Scientist: The target is a STAS/SEC14 domain-containing protein from Myxococcota, possibly just one domain of it, and the binder is a nanobody.

Target sequence: MVTVENREGRLIEVRQTGRVTVEELQASFPVFQRILSSKRERFVMATDWRGMRVLDSKTSEFLLGIMRDKNDRIERQVLVMDPSAVMGLQVHRLFKDAGGESRAVFESPDQARAWLDGVLTPLEMGSLRRFLTAGMAA

Starting nanobody: EVQLQASGGGLVQPGGSLRLSCAASGITFSTYATSWYRQAPGKQREVVATISTRGNTYYQDSVEGRFTISRDMAKNTVYLQMNSLKPEDTAVYFCNALNAIRGRRDYWGQGTQVTVSS

A model of the two together, with the target as the first chain:
Amino acid sequence: MVTVENREGRLIEVRQTGRVTVEELQASFPVFQRILSSKRERFVMATDWRGMRVLDSKTSEFLLGIMRDKNDRIERQVLVMDPSAVMGLQVHRLFKDAGGESRAVFESPDQARAWLDGVLTPLEMGSLRRFLTAGMAA
Amino acid sequence: EVQLQASGGGLVQPGGSLRLSCAASGITFSTYATSWYRQAPGKQREVVATISTRGNTYYQDSVEGRFTISRDMAKNTVYLQMNSLKPEDTAVYFCNALNAIRGRRDYWGQGTQVTVSS
């Protein structure tokens, strides 16, 4: 399952769970593109992969293409994941291949909040806290 | 070259207090959020406390109310004040800066041992 929402300001909240497919990424892309087009400013992304299975290679390559295409629209992105050596390697590879210095991955939602703290408003931080709390223990 | 060194550990009785220090070279704490981690024997390293670049603090549930993370910008140092210590807090404690993750192996160096025993 993939959900994409812009609940507060420049914060995009993305949740991905289970076995994510190219078809699901394709289905969510128009929503993502509409959000990006709604403002001239760059956005900040919080991506929650807790409960997601490792992506297969075709889905990973498709996601990488999206990330590269939208690098200039994203000021900062954080990804939160479950403790997993395999997922950790996949995410690090994906972020390295996407380029830029604006992405980080944490297993701790508190570290994710702290890392985005410097670029979000208090209202956006409140939305982020609710978003990350809703993803706990799925 | 960035170096973060934790110090201030020791042996303390249950209920006691310790203050850990994280001294940095090559970075300033105004630019990087910082976390204290701990690792008990046979367990995975876990995040204990985090302080953001704006000074906001975040704590693991098991230490909230007992531990306080703070920083002294003039000394470029981050602290962890540990009160009401329990045997479960026994671990090697480390500090590290939060930055963009790039497929590099993390180099943690040696931490500081905290032992809480009766």

Where does the nanobody sit?

Colleague: Mainly against the target's helix carrying Gln111 and Ala114, the loop after it with Asp117, and a neighbouring strand with Phe106. Numbering runs sequentially along each chain, without an antibody scheme. Every structure and binding effect here is a computed prediction, with no experimental measurement behind it.

Scientist: What happens with p.Ser35Lys in CDR1 and p.Thr50Asp in CDR2?

Colleague: The variant is predicted to be strongly deleterious. The binder's Ser35 hydrogen bonds to the target's Gln111, while its Thr50 only grazes the helix. With both charged, the nanobody adopts a different pose: Lys35 bonds to the target's Ser102, and Asp50 forms a salt bridge with the target's Arg42, whose positive charge also lies near Lys35. The original face probably accommodates these charges poorly. The starting design remains the parent sequence.

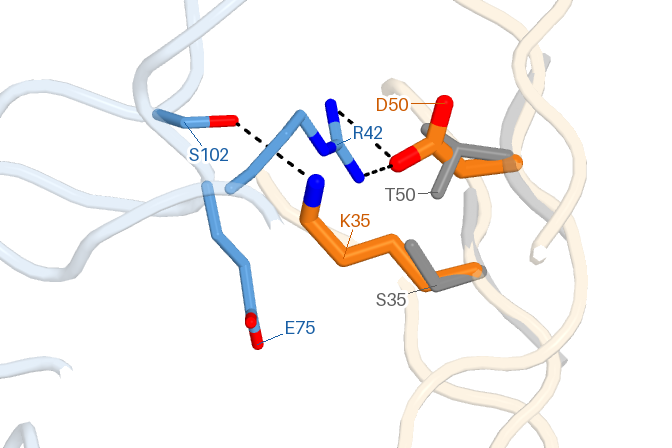
Mutations p.Ser35Lys and p.Thr50Asp near target Arg42, Glu75 and Ser102, with the old binder laid onto the new pose, old side chains gray, new ones orange and target residues blue. Only one of the repeated predictions is pictured each time, with dashes for its possible hydrogen bonds; a bond that most other predictions lack is treated as absent in the text.

Scientist: And p.Ala33Leu in CDR1 with p.Ile101Arg in CDR3?

Colleague: This pair is predicted to be beneficial, and both mutations enter the parent sequence. Ala33 scarcely reaches the target's Ala114, whereas Leu33 packs against its Phe106, Ala114 and Trp115, a hydrophobic patch that suits leucine. Arg101 gives up isoleucine's packing on target His92 and Val105, makes a backbone hydrogen bond to target Ser102, and sits near the like-charged target Arg76.

The pose shifts too. The binder's Leu98 now reaches Trp115, and the backbones of its Asn99 and Ala100 bond to Trp115 and Arg76 respectively, while its Arg54 loses hydrogen bonds to the target's backbone. Better hydrophobic coverage is a plausible reason, but neither mutation can be credited alone.

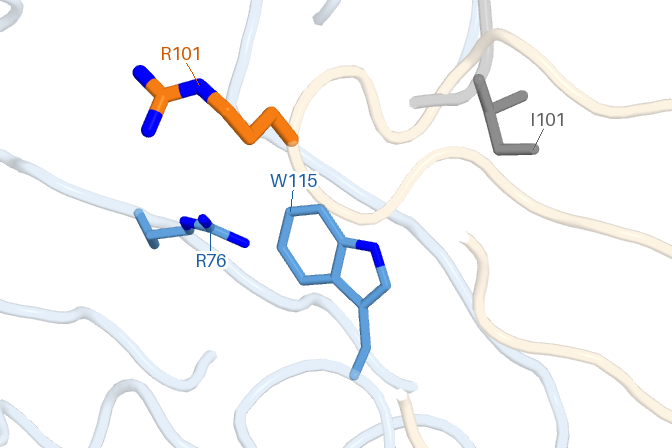
Mutation p.Ile101Arg with target Arg76 and Trp115, the old binder laid onto the new pose.

Scientist: How about p.Tyr58Ile in CDR2 with p.Arg104Ile in CDR3?

Colleague: The predicted effect is strongly deleterious. Tyr58 lies across the target's Asp110, Arg113 and Ala114, and the smaller isoleucine misses Arg113. The binder's Arg104 forms a salt bridge with target Glu101, which Ile104 trades for packing on target Phe95 and a backbone bond with target Arg103. The new contacts seem not to repay the loss of ring and charge, so neither mutation is kept.

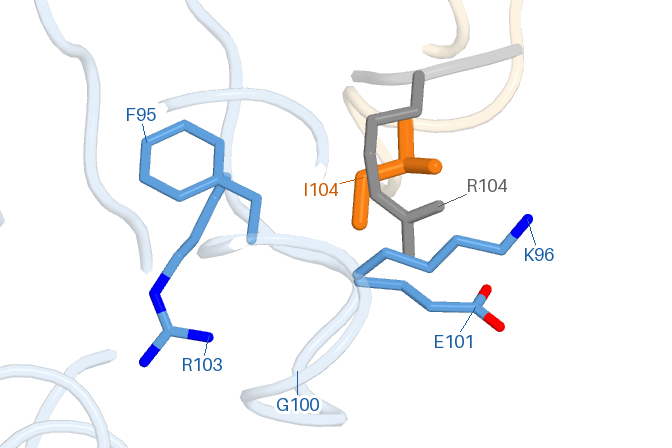
Mutation p.Arg104Ile with target Phe95, Lys96, Glu101 and Arg103.

Scientist: What do p.Leu98Ala and p.Arg101Glu do in CDR3?

Colleague: Together they are predicted to be strongly deleterious. Alanine cannot reach the target's Phe106 and Trp115 as Leu98 does. Glutamate might seem a natural partner for target Arg76, yet the binder's Glu101 finds no lasting contact. CDR3 also loses backbone hydrogen bonds to the target's Trp115, Arg76 and Glu101, suggesting a loop that is less well seated. The parent sequence stands.

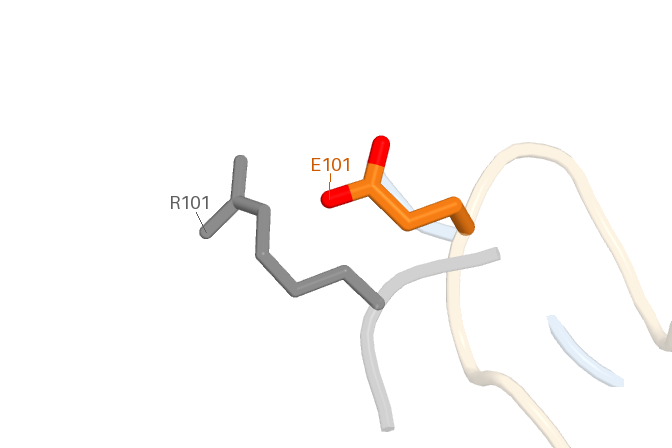
Mutation p.Arg101Glu, the old binder laid onto the new pose, with no target residue near enough to draw.

Scientist: What about p.Asn99Phe with p.Arg102Asn, in the same loop?

Colleague: That variant is predicted to be deleterious and is set aside. Asn99 bonds through its backbone to target Trp115, which Phe99 only brushes. The binder's Arg102 packs against target Glu101 and forms a salt bridge with it, while neutral Asn102 just skims target Arg103. The binder's Leu98 also slips off Trp115. Either the lost charge pair or the looser hold on tryptophan could be responsible.

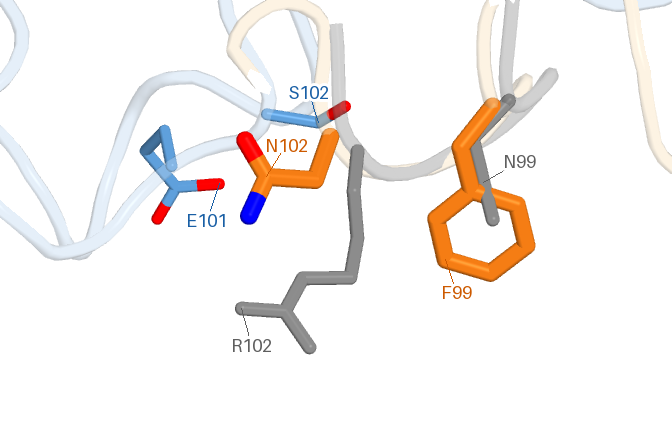
Mutations p.Arg102Asn and p.Asn99Phe with target Glu101 and Ser102.

Scientist: And p.Arg104Lys alone?

Colleague: It is predicted to be deleterious, so arginine stays. Lysine keeps the positive charge but loses the salt bridge to target Glu101, and only lightly touches target Phe95 and Lys96. Arginine's longer reach and broad guanidinium group probably matter here as well as its charge.

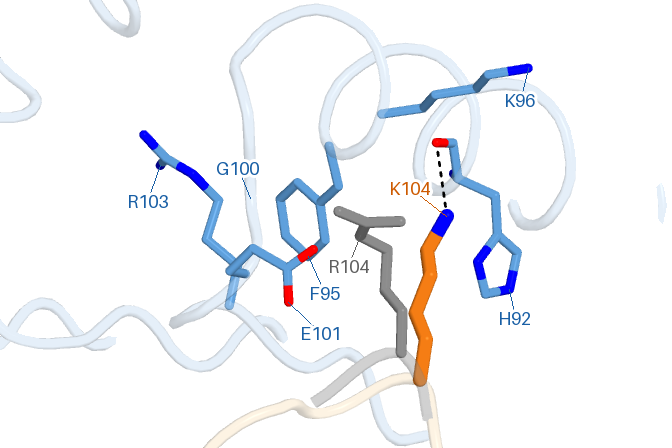
Mutation p.Arg104Lys with target Phe95, Lys96, Glu101 and Arg103.

Scientist: How does p.Leu98Pro fare with p.Ala100Val?

Colleague: The combination is predicted to be deleterious and is dropped. Pro98 keeps leucine's contact with target Phe106 but not with Trp115. Val100 packs on the target's Ala104 and Trp115, but Ala100's backbone bond to target Arg76 is gone. The pose shifts, and CDR3 also loses backbone bonds to the target's Trp115 and Glu101. Proline and branched valine both restrict the backbone, which may hinder the loop's fit.

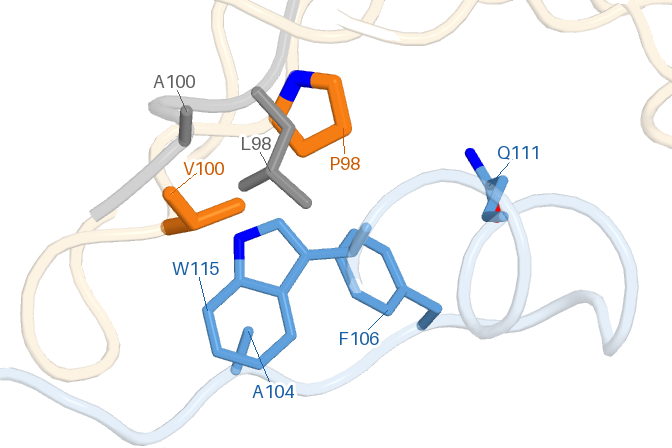
Mutations p.Ala100Val and p.Leu98Pro with target Ala104, Phe106, Gln111 and Trp115, the old binder laid onto the new pose.

Scientist: What is the effect of p.Asn99His in CDR3?

Colleague: It is predicted to be beneficial, and His99 joins Leu33 and Arg101 in the parent sequence. Histidine makes the same backbone hydrogen bond to target Trp115 as asparagine, so the contacts do not explain the gain.

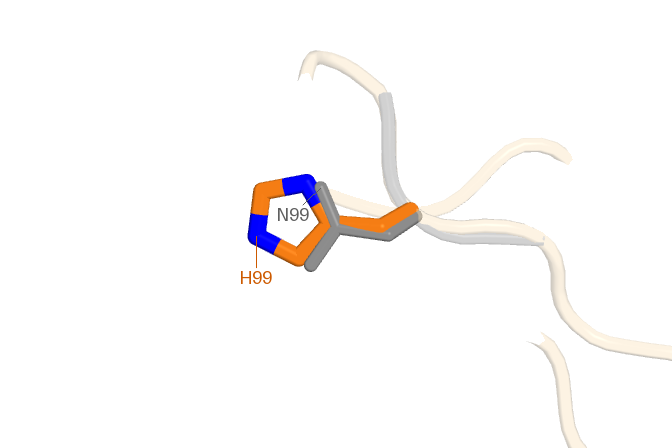
Mutation p.Asn99His, with no target residue near enough to draw.

Scientist: And p.Leu33Trp, back in CDR1?

Colleague: A strongly deleterious effect is predicted. Leu33 nestles against the target's Phe106, Ala114 and Trp115, but with tryptophan the nanobody has no reliable modelled placement. The rigid double ring is probably too large for that space, and leucine is retained.

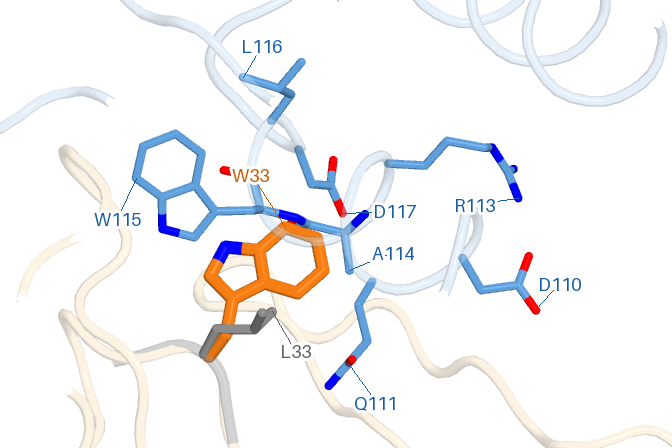
Mutation p.Leu33Trp, the variant laid onto the earlier pose, with target Gln111, Ala114, Trp115 and their neighbours.

Scientist: What about p.Tyr58Gly in CDR2?

Colleague: Glycine is predicted to be strongly deleterious, and again the pose cannot be assigned with confidence. The mutation removes the ring covering the target's Asp110, Arg113 and Ala114, and adds backbone flexibility. Since this is the only change, it points to Tyr58 as an important support, in keeping with the isoleucine variant. Tyrosine stays.

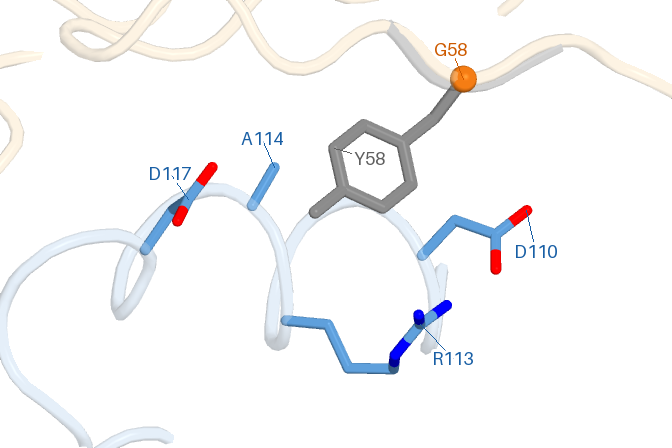
Mutation p.Tyr58Gly, the variant laid onto the earlier pose, with target Asp110, Arg113, Ala114 and Asp117.

Scientist: Take p.Arg101Leu with p.Gly103Phe, both in CDR3.

Colleague: They are predicted to be strongly deleterious and are not carried forward. The binder's Arg101 packs on target Arg76 despite their like charges, and leucine makes only glancing contact. The binder's Gly103 shares a backbone hydrogen bond with target Glu101. Phe103 instead packs broadly, including on the target's His92, Phe95 and Val105, but the binder's Leu98 loses Trp115 and its Arg104 loses Phe95. The new ring may gain its contacts by displacing its neighbours.

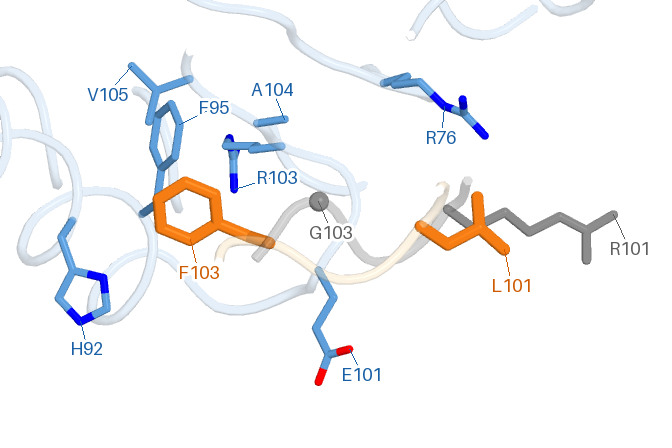
Mutations p.Gly103Phe and p.Arg101Leu with target Arg76, His92, Phe95, Glu101 and Val105.

Scientist: And p.Leu33Tyr with p.Gly103Thr?

Colleague: This variant is predicted to be strongly deleterious, leaving the parent sequence unchanged. No dependable pose emerges to compare with Leu33's hydrophobic packing or Gly103's backbone bond to target Glu101. Tyrosine may crowd position 33 as tryptophan seems to, and threonine may strain CDR3, but their effects cannot be separated.

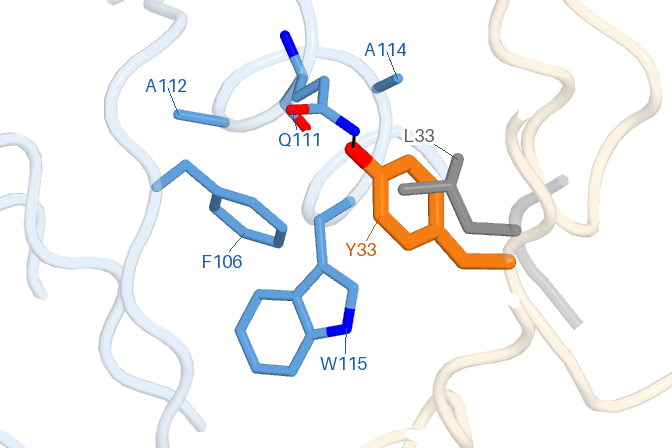
Mutation p.Leu33Tyr with target Phe106, Gln111, Ala114 and Trp115.

Scientist: What follows from p.Thr57Pro in CDR2 with p.Leu98Pro?

Colleague: The prediction is strongly deleterious, so both are discarded. Neither threonine nor proline at 57 holds a steady contact with the target. Pro98 again keeps target Phe106 and loses Trp115, the pose shifts, and CDR3 loses backbone bonds to the target's Trp115, Arg76 and Glu101. The repeated pattern implicates Pro98, although Pro57 could also distort CDR2.

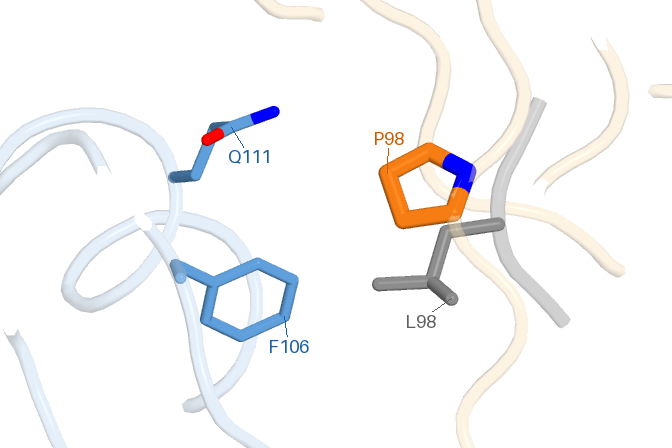
Mutation p.Leu98Pro with target Phe106 and Gln111, the old binder laid onto the new pose.

Scientist: How does p.Arg104Lys do with His99 present?

Colleague: It is still predicted to be deleterious. Here the binder's Arg104 packs on target Phe95 and Lys96 as well as pairing with target Glu101. Lysine loses the salt bridge and merely grazes that region, which strengthens the case for keeping arginine.

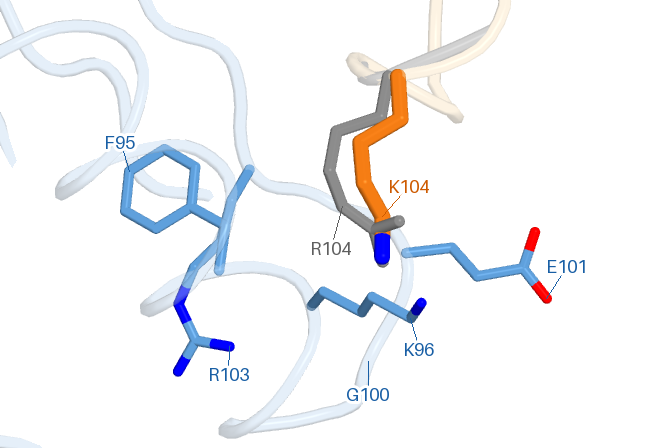
Mutation p.Arg104Lys with target Phe95, Lys96, Gly100, Glu101 and Arg103.

Scientist: And p.Arg54Lys in CDR2?

Colleague: That mutation is predicted to be neutral. Both side chains rest on the target's Asp117 and Gly118, so a long, positive residue of either kind appears adequate. The parent sequence keeps Arg54.

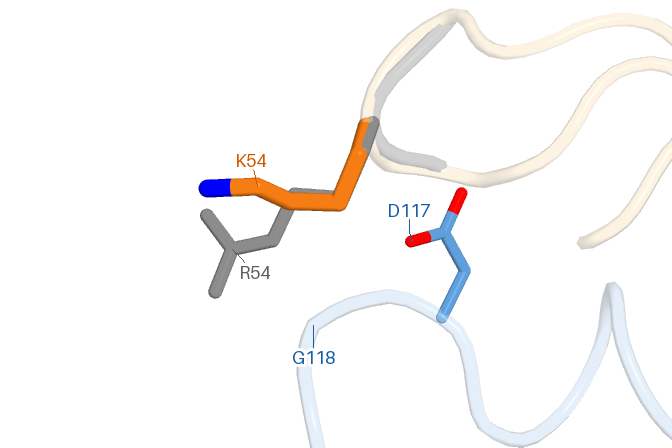
Mutation p.Arg54Lys with target Asp117 and Gly118.

Scientist: Which design comes out best overall?

Colleague: The one carrying p.Ala33Leu, p.Asn99His and p.Ile101Arg. It is predicted to be far better than the start, with a confidently modelled interface.

Final nanobody: EVQLQASGGGLVQPGGSLRLSCAASGITFSTYLTSWYRQAPGKQREVVATISTRGNTYYQDSVEGRFTISRDMAKNTVYLQMNSLKPEDTAVYFCNALHARRGRRDYWGQGTQVTVSS

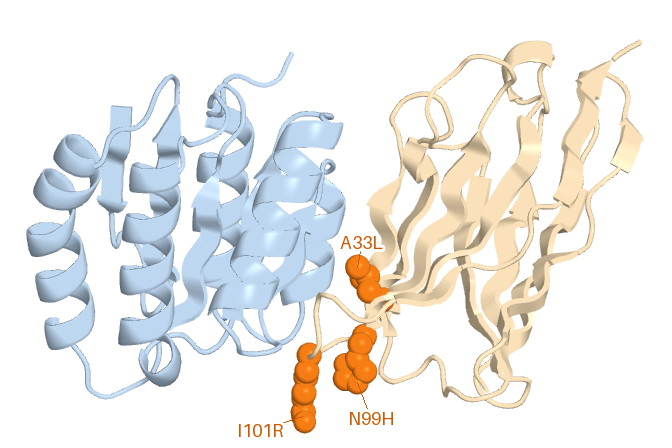
The whole final complex, with the target pale blue, the binder pale orange and the side chains that differ from the start as orange spheres.

Scientist: So what does this target want from a binder?

Colleague: The predictions favor leucine-sized hydrophobic side chains at binder positions 33 and 98, covering the target's Phe106 and Trp115, and tyrosine at 58 across its helix. Around them, the binder's Ser35 and Tyr37 hydrogen bond to target Gln111, and its Ser52 and Asn56 to target Asp117, though none of these is tested alone.

In CDR3, they favor histidine at 99 and arginine specifically at 104, facing target Glu101. The best design also keeps Arg101 and Arg102, with small Ala100 and Gly103 making backbone bonds. Position 54 accepts arginine or lysine.

They disfavor large aromatics at 33, a smaller residue at 58, lysine at 104 and, judging from paired mutations, charges at 35 and 50, alanine or proline at 98, and bulk at 103. New contacts tend not to pay when they cost CDR3 its existing hold on the target.